# What makes a better minibinder against methylated-DNA–protein-cysteine methyltransferase?

The target is methylated-DNA–protein-cysteine methyltransferase from Paenibacillus.

Target sequence: MNAPEAPNRLYWCELSLEDRRMIIAATERGLCFVSLMAEPYEELLAWAGRRLPGVVPAEDPAVMAEYARQIAEYFAEERTAFTVPIDYIGTPFQQSVWKAVAAIPYGEVRSYADIAAAAGSPRAVRAVGAANGANPIPIVVPCHRVIGTNGTLTGYRGGMKLKEKLLTLEGFAGYKAVGHERFRF

Starting minibinder: DLDEFLETLEELMEAFVSGKISREEFIRKAAEVLEEAKKVDPDIAEDLADFLYNNLPSIYKAVMRRMQ

Here is the predicted structure of the unmutated complex.
Amino acid sequence: MNAPEAPNRLYWCELSLEDRRMIIAATERGLCFVSLMAEPYEELLAWAGRRLPGVVPAEDPAVMAEYARQIAEYFAEERTAFTVPIDYIGTPFQQSVWKAVAAIPYGEVRSYADIAAAAGSPRAVRAVGAANGANPIPIVVPCHRVIGTNGTLTGYRGGMKLKEKLLTLEGFAGYKAVGHERFRF
Amino acid sequence: DLDEFLETLEELMEAFVSGKISREEFIRKAAEVLEEAKKVDPDIAEDLADFLYNNLPSIYKAVMRRMQ
């Protein structure tokens, strides 16, 4: 069965970061969804319909304000760690993976095998890749910090360009021409 | 284990996407994989179902319907 209490409410708001429109959503327990796709509200509805059947999303920028502020600060390079509560909505295995991913520090990376070990399932490297790709809270749960090749058919859902942008923002080695170049996401 | 079931499902998905097996053959075989996983561990079956949903959402419903 789910957690001791299934959430009854799903709040959301829009974020405009640069010229990208995003939607973030939270239950009474914490942040549970960050959009990555071109149609962010449709993305939210599809996810919520599967994971929170019967719960109707309610737009509430005031409830979402602290979540939105921290995400904006991350993109402004004013924040390197999130302190908002997270509501991990997924299978028990997915939650174990996402919690291990959430522990990866800003500016660091881990392999899929590292995450499998940290999640308590060291032989489940392929499944970790699938769980990492299914992460509903990208950016805040930093699936972009998991790198390497696995044999799964799923890739990074936000695309390799977004992954590269986030790693570059965090100062990970590669291709930044200017160390403090600000990405207008 | 979870990785073995997932590998089997991924191979079926690749065969379906590439046209080597039909939609109906995929649905039948994917349902068999999920049913076998459910007998071993219902949590494994749930992980496989979510993986299928995330990658083939329209076919996911047909697979779940065939299981019951």
């Amino acid at each position: 069965m789910n957690a001791p209490e299934a959430p009854n409410r799903l709040y959301w708001c829009e974020l405009s970061l640069e010229d990208r429109r995003m939607i973030i959503a939270a239950t009474e327990r914490g942040l549970c969804f960050v959009s990555l796709m071109a149609e962010p509200y449709e993305e939210l509805l599809a996810w919520a319909g599967r994971r929170l059947p019967g719960v109707v999303p309610a737009e509430d920028p005031a409830v979402m304000a602290e979540y939105a502020r921290q995400i904006a600060e991350y993109f402004a390079e004013e924040r390197t760690a999130f302190t908002v509560p997270i509501d991990y909505i997924g299978t028990p295995f997915q939650q174990s993976v996402w919690k291990a991913v959430a522990a990866i520090p800003y500016g660091e990376v881990r392999s899929y095998a590292d995450i499998a070990a940290a999640a308590g399932s060291p032989r489940a490297v392929r499944a970790v890749g699938a769980a990492n790709g299914a992460n509903p809270i990208p950016i805040v749960v930093p699936c972009h910090r998991v790198i390497g090749t696995n044999g799964t058919l799923t890739g990074y859902r936000g695309g390799m360009k977004l992954k590269e942008k986030l790693l570059t923002l965090e100062g990970f080695a590669g291709y930044k021409a200017v160390g403090h170049e600000r990405f207008r996401f | 284990d979870l990785d073995e079931f997932l590998e089997t499902l991924e191979e079926l998905m690749e065969a379906f996407v590439s046209g080597k097996i039909s939609r109906e053959e995929f649905i039948r075989k994917a349902a068999e994989v999920l049913e076998e996983a459910k007998k071993v561990d219902p949590d494994i079956a749930e992980d496989l179902a979510d993986f299928l949903y995330n990658n083939l959402p329209s076919i996911y419903k047909a697979v779940m319907r065939r299981m019951q």

Every structure and every binding outcome below is a computer prediction; nothing here has been measured in the lab.

## 1. D50E

This candidate carries one mutation, D50E, in helix 3 of the binder, and it is predicted to bind worse than the starting design. D50 sits against the target's R50, forms salt bridges with R50 and R51, and hydrogen-bonds to the target's Q94. E50 keeps both salt bridges but loses the Q94 hydrogen bond and the close contact with R50. Nearby, the backbone of the binder's N54 gains a hydrogen bond to the target's R184, which does not make up the difference. The charge is the same in both residues, so the likely problem is size: glutamate is one carbon longer and seems to fit this spot less well. D50 stays.

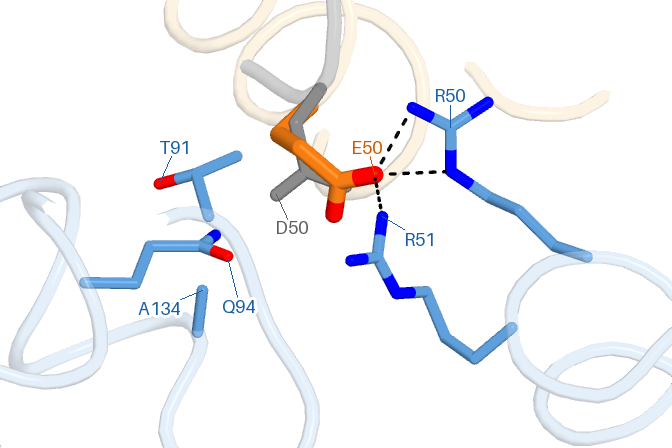
Close-up of D50E, with the old side chain in gray, the new one in orange, and the target's R50, R51, T91, Q94 and A134 in blue. Dashes in these pictures mark polar contacts in a single prediction; some don't hold up in repeat predictions, and the text doesn't count them.

## 2. D1N

The mutation is D1N, at the very start of the binder, and predicted affinity hardly moves. D1 lies in a loop and has no lasting contact with the target in the model, and N1 has none either. Removing a negative charge here therefore costs nothing visible, probably because the residue is not part of the interface. With no gain to show, the mutation is not kept, and the starting design remains the best design so far.

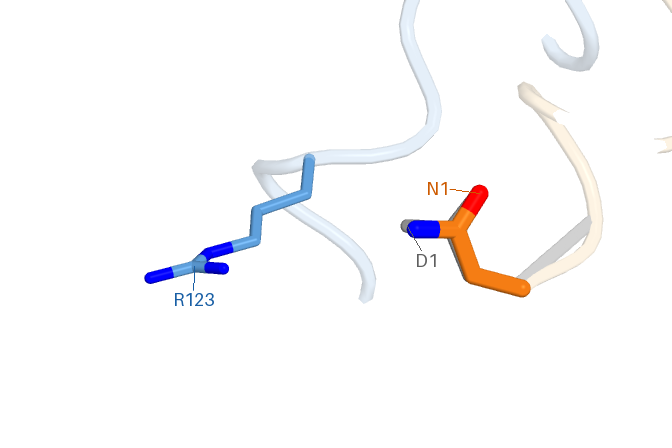
Close-up of D1N, with the target's R123 drawn.

## 3. N54V

Here N54V changes a polar residue in helix 3 to a small hydrophobic one, and the candidate is predicted to bind better. N54 only grazes the target's A134 and R157, whereas V54 settles firmly against A134. The binder's L6 also picks up contact with A130. There are losses as well: D47 lets go of F93, D50 loses its close contact with R50 while keeping its salt bridges, and Y60 loses its hydrogen bond to R50. A plausible reason for the net gain is that valine's greasy side chain suits the alanine surface better than asparagine's polar one. V54 is carried forward.

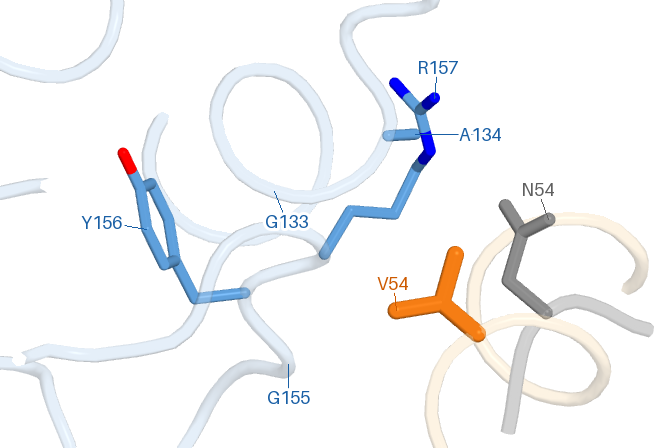
Close-up of N54V, with the target's G133, A134, G155, Y156 and R157 drawn.

## 4. L6V

L6V trims a hydrophobic side chain in helix 1, and the complex is predicted to be more stable for it. Both L6 and V6 touch the same three target residues: R126, A127 and A130. What changes is next door. The binder's D3 adds a hydrogen bond to the backbone of V125, and E7 forms a salt bridge with R126, while E10 loses some of its direct contact with R126. The smaller valine may let the helix sit in a way that favors these polar contacts, though that is only an inference. The best design so far now has V6 and V54.

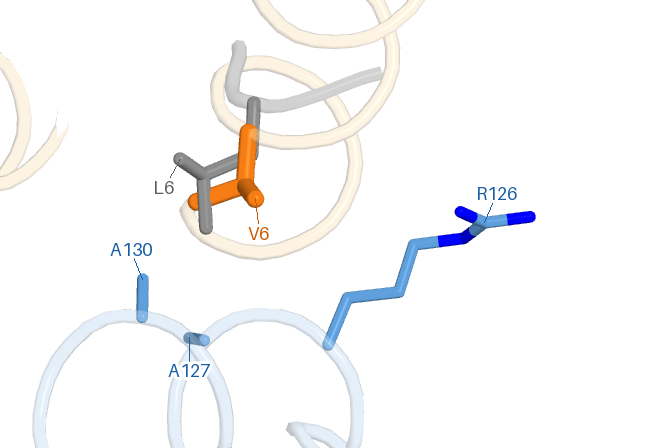
Close-up of L6V, with the target's R126, A127 and A130 drawn.

## 5. D50N

Position 50 returns with D50N, and this time predicted affinity falls sharply. In the best design so far, D50 holds salt bridges with R50 and R51 and a hydrogen bond to Q94. With N50, the model can no longer place the side chain reliably against the target. Asparagine is almost the same size as aspartate but carries no charge, so the missing negative charge facing two arginines is the likely cause. Taken with D50E, this suggests that position 50 needs both the charge and the short side chain. D50 stays.

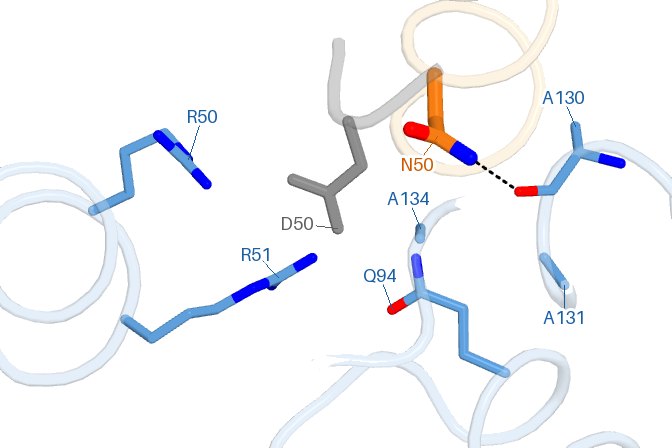
Close-up of D50N, with the target's R50, R51, Q94, A130, A131 and A134 drawn.

## 6. D3P and E10N

Two mutations in helix 1 arrive together, D3P and E10N, and the pair is predicted to destabilize the complex strongly. D3 touches A124 and R126, and its side chain hydrogen-bonds to the target backbone at V125, R126 and A127. P3 keeps only the contact with A124. E10 starts with salt bridges to R126 and R182 and a contact with F183, while N10 merely rests against R126. Proline has no side-chain group able to hydrogen-bond, and asparagine has no charge, so either change could hurt. The candidate cannot say how the damage divides between them. D3 and E10 both stay.

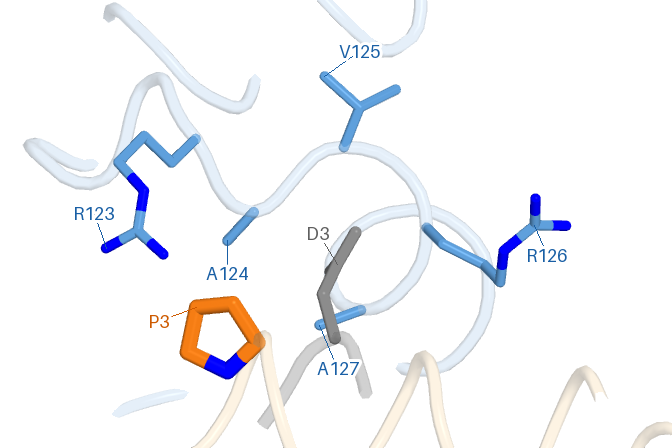
Close-up of D3P, with the target's R123, A124, V125, R126 and A127 drawn.

## 7. F51M

F51M swaps an aromatic side chain in helix 3 for a flexible, hydrophobic one, with next to no change in predicted affinity. F51 leans on the target's A130, and M51 does the same. The two side chains are both large and hydrophobic, which probably explains why the model treats them as interchangeable. The aromatic ring does not appear to be essential here. F51 remains in the best design so far.

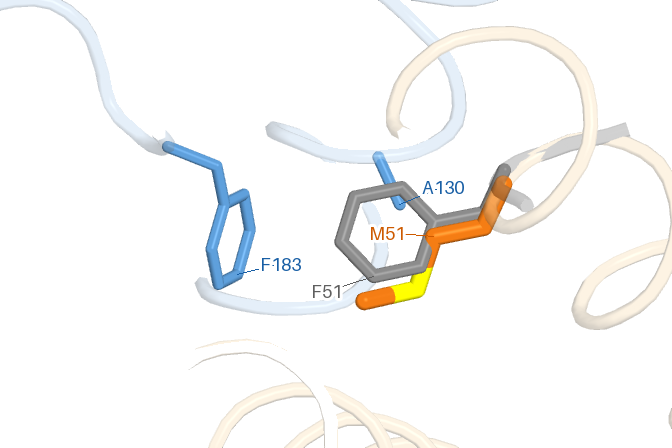
Close-up of F51M, with the target's A130 and F183 drawn.

## 8. L2F and E14H

Both mutations, L2F and E14H, fall in helix 1, and together they are predicted to bind worse. F2 touches the same target residues as L2, namely F93 and A127. H14 makes a fuller contact with F183, which E14 only brushes. Elsewhere, the binder's D47 gains contact with Q94 and D43 loses contact with P92. On paper the interface loses little, so the contacts do not explain the drop, and the two mutations cannot be told apart. L2 and E14 stay.

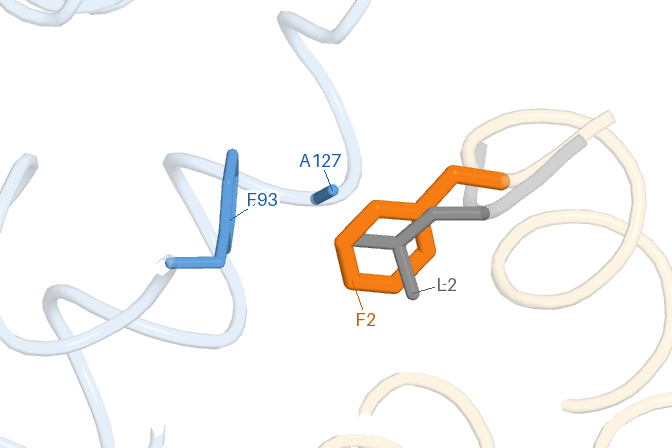
Close-up of L2F, with the target's F93 and A127 drawn.

## 9. E10K

E10K reverses the charge at position 10 in helix 1, and predicted affinity drops by a large margin. E10 forms salt bridges with the target's R126 and R182 and rests against F183. K10 loses both salt bridges and only skims F183. The binder's D3 gains a salt bridge with R126, but this does not rescue the candidate. The simplest reading is electrostatic: a positive lysine facing two positive arginines should repel them where glutamate attracts them. Because this mutation stands alone, it shows that position 10 matters in its own right. E10 stays.

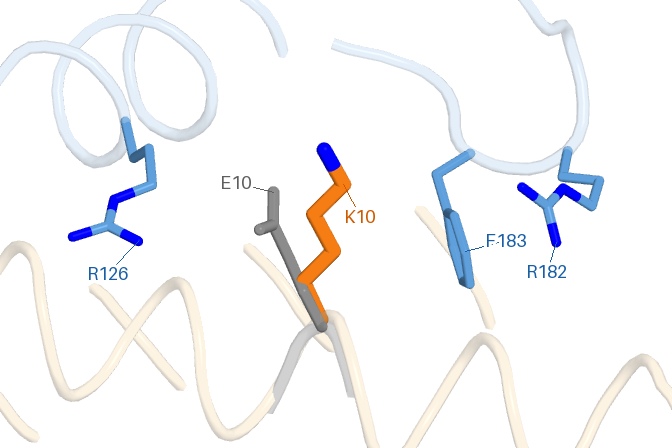
Close-up of E10K, with the target's R126, R182 and F183 drawn.

## 10. D3L and N55I

This candidate combines D3L in helix 1 with N55I in helix 3, and it is predicted to bind much worse. D3 makes its usual set of hydrogen bonds to the target backbone at V125, R126 and A127, along with contacts to A124 and R126. N55 sits against F183. After the change, the model cannot settle either L3 or I55 in a dependable position. Leucine cannot make the hydrogen bonds that aspartate does, which may be part of the story, but the share that belongs to N55I is unknown. Both original residues are kept.

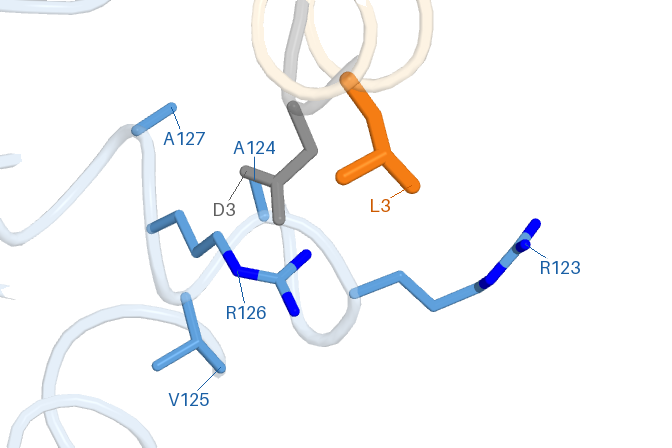
Close-up of D3L, with the target's R123, A124, V125, R126 and A127 drawn.

## 11. K39Q and D47I

K39Q in helix 2 and D47I in helix 3 come as a pair, and the candidate is predicted to bind better than the best design so far. Residue 39 has no lasting contact with the target before or after. At position 47, D47 hydrogen-bonds to T91 and touches it, while I47 turns to F93 and Q94 instead. D43 loses its contact with P92. A hydrophobic isoleucine is a natural partner for the phenylalanine, so the new contact at 47 may well help, but neither mutation appears alone and the gain belongs to the pair. Q39 and I47 join V6 and V54.

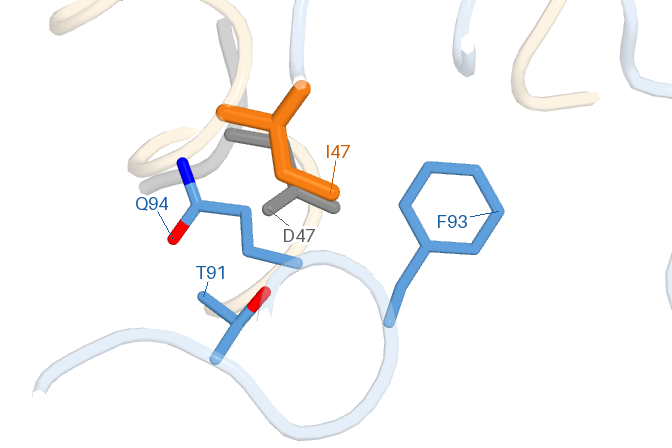
Close-up of D47I, with the target's T91, F93 and Q94 drawn.

## 12. L2K

L2K puts a positive charge near the start of helix 1, and the complex is predicted to be less stable. K2 still reaches F93 and A127, the same residues L2 touches, and V6 is again seen in contact with A130. The list of contacts therefore does not show the loss directly. A likely reason is polarity: a charged lysine is a poorer match than leucine for a phenylalanine and an alanine. L2 stays.

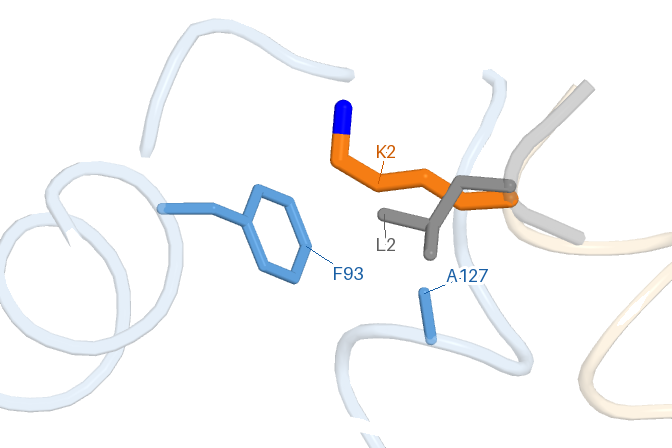
Close-up of L2K, with the target's F93 and A127 drawn.

## 13. D3E

With D3E, the acid in helix 1 becomes one carbon longer, and predicted affinity is essentially unchanged. E3 keeps everything D3 has: contacts with A124 and R126, and side-chain hydrogen bonds to the target backbone at V125, R126 and A127. Both residues carry the same acidic group, which is probably why the swap is tolerated. The extra length that is unwelcome at position 50 makes no clear difference here. D3 is retained.

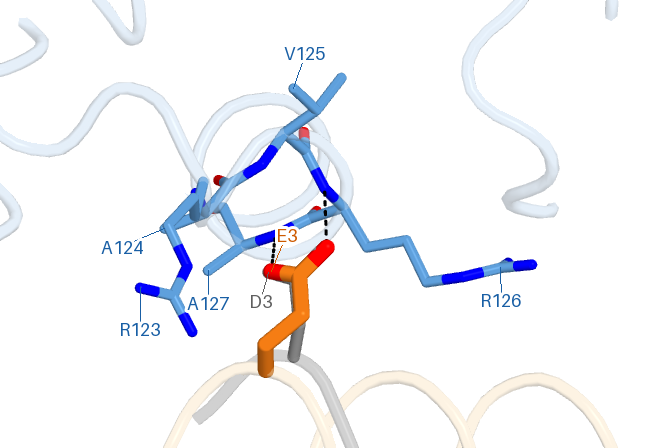
Close-up of D3E, with the target's R123, A124, V125, R126 and A127 drawn.

## 14. F51H

F51H places a smaller, more polar aromatic ring in helix 3, and predicted affinity rises. The one listed contact, with the target's A130, is present both before and after, and no other contact changes. The interface therefore gives no clear reason for the gain. Methionine at this position made no real difference, so simply removing phenylalanine is not enough to explain it. H51 is carried forward, alongside V6, Q39, I47 and V54.

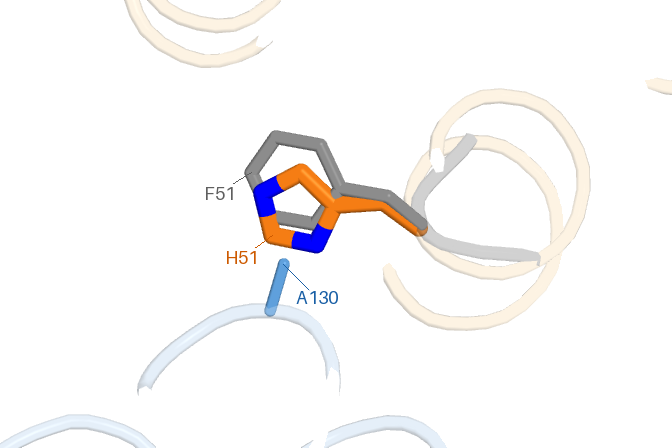
Close-up of F51H, with the target's A130 drawn.

## 15. K61A

K61A shortens a side chain in helix 4 and removes its charge, and the candidate is predicted to bind about as well as before. Neither K61 nor A61 has a lasting contact with the target. As with D1N, a residue away from the interface seems free to change without much effect on predicted binding. K61 remains.

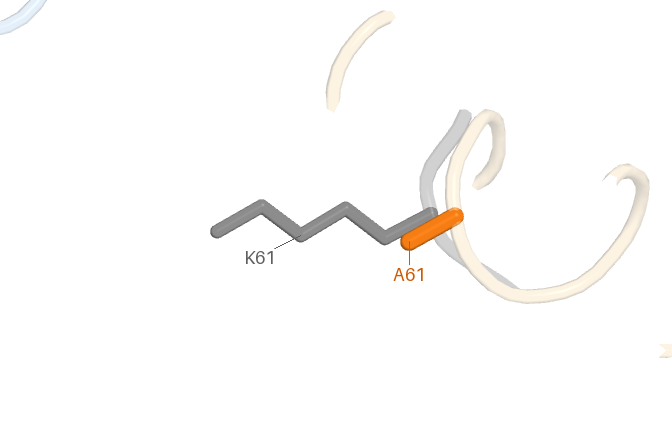
Close-up of K61A; no target residue is close enough to be drawn.

## 16. D3E

D3E appears again, now in a binder that carries H51, and once more predicted affinity barely shifts. E3 holds the same hydrogen bonds to the backbone of V125, R126 and A127 and the same contacts with A124 and R126, and it adds a contact with V125. That small addition brings no visible benefit. The repeat supports the earlier reading that either acid can do this job. D3 stays in place.

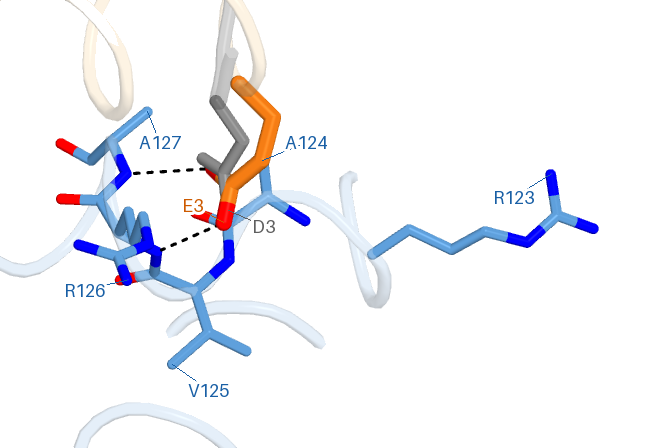
Close-up of D3E, with the target's R123, A124, V125, R126 and A127 drawn.

## 17. V17A

V17A trims a hydrophobic residue in helix 1, leaving the predicted strength of binding much as it was. V17 only brushes the target's F183, and A17 loses even that. So slight a contact probably contributes little, which would explain why its loss goes almost unnoticed. V17 is kept.

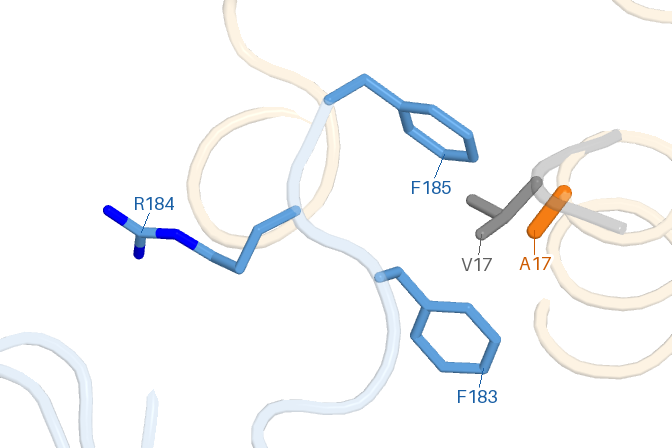
Close-up of V17A, with the target's F183, R184 and F185 drawn.

## 18. E7Y

E7Y replaces an acid in helix 1 with a large aromatic residue, and the prediction shows no meaningful change. E7 touches R126 and forms a salt bridge with it. Y7 gives up the salt bridge but still lies against R126. An aromatic ring can sit favorably against an arginine, which may offset the lost charge pairing. D3 and E10 also engage R126, so E7 is not its only partner. E7 stays.

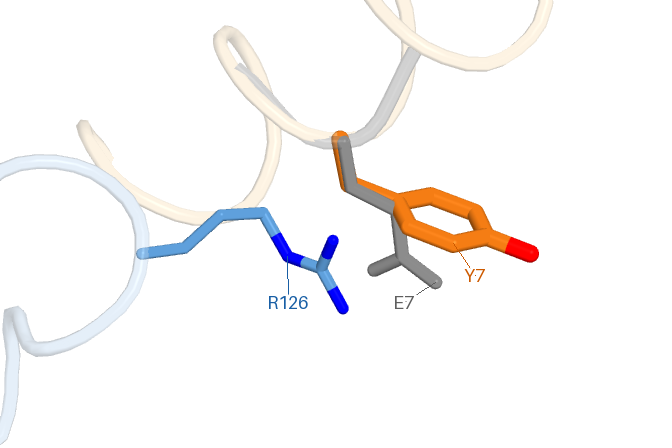
Close-up of E7Y, with the target's R126 drawn.

## The final design

The overall best is the candidate from trial 14, which carries L6V, K39Q, D47I, F51H and N54V. It is predicted to bind far better than the starting design.

Final minibinder: DLDEFVETLEELMEAFVSGKISREEFIRKAAEVLEEAKQVDPDIAEILADHLYVNLPSIYKAVMRRMQ

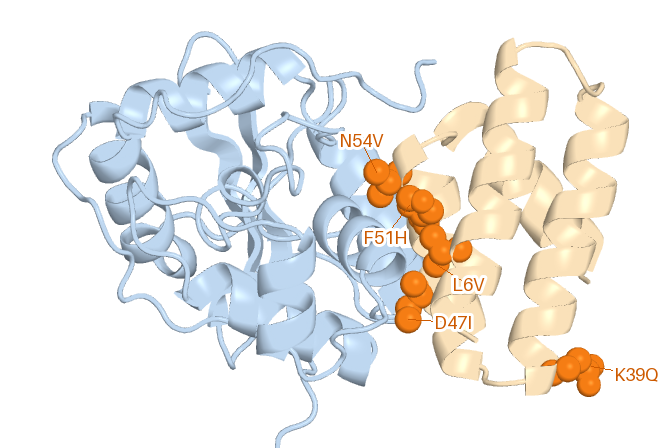
The whole final complex, with the target in pale blue, the binder in pale orange, and the side chains that differ from the start shown as orange spheres.

## What this target wants from a binder

The predictions favor negative charge opposite the target's arginines. Position 50 is the most demanding: it faces R50 and R51 and also reaches Q94, and it favors aspartate over both the longer glutamate and the uncharged asparagine. Position 10 favors glutamate, which pairs with R126 and R182, and a positive charge there is the thing to avoid. Position 7 is more relaxed, since tyrosine does about as well as glutamate against R126.

Position 3 favors a short acidic side chain that can hydrogen-bond to the target backbone from V125 to A127. Aspartate and glutamate serve equally well. Proline and leucine appear only in candidates that fare much worse, but each comes with a second mutation, so their own cost is unproven.

Hydrophobic side chains suit the surface formed by F93, A127, A130 and A134. Valine is favored at 54 over asparagine and at 6 over leucine, so a bigger side chain is not automatically better. Leucine at 2 is favored over lysine; phenylalanine there is unsettled, because it was paired with E14H. Isoleucine at 47 looks promising beside F93, though its gain is shared with K39Q. Histidine at 51 is favored over phenylalanine for reasons the contacts do not reveal.

Positions 1, 17 and 61 have little or no contact with the target, and the single changes made there hardly matter. The predictions favor spending effort where the binder meets the arginines and the hydrophobic patch: keep the acids that already pair well, and fit compact hydrophobic side chains around them.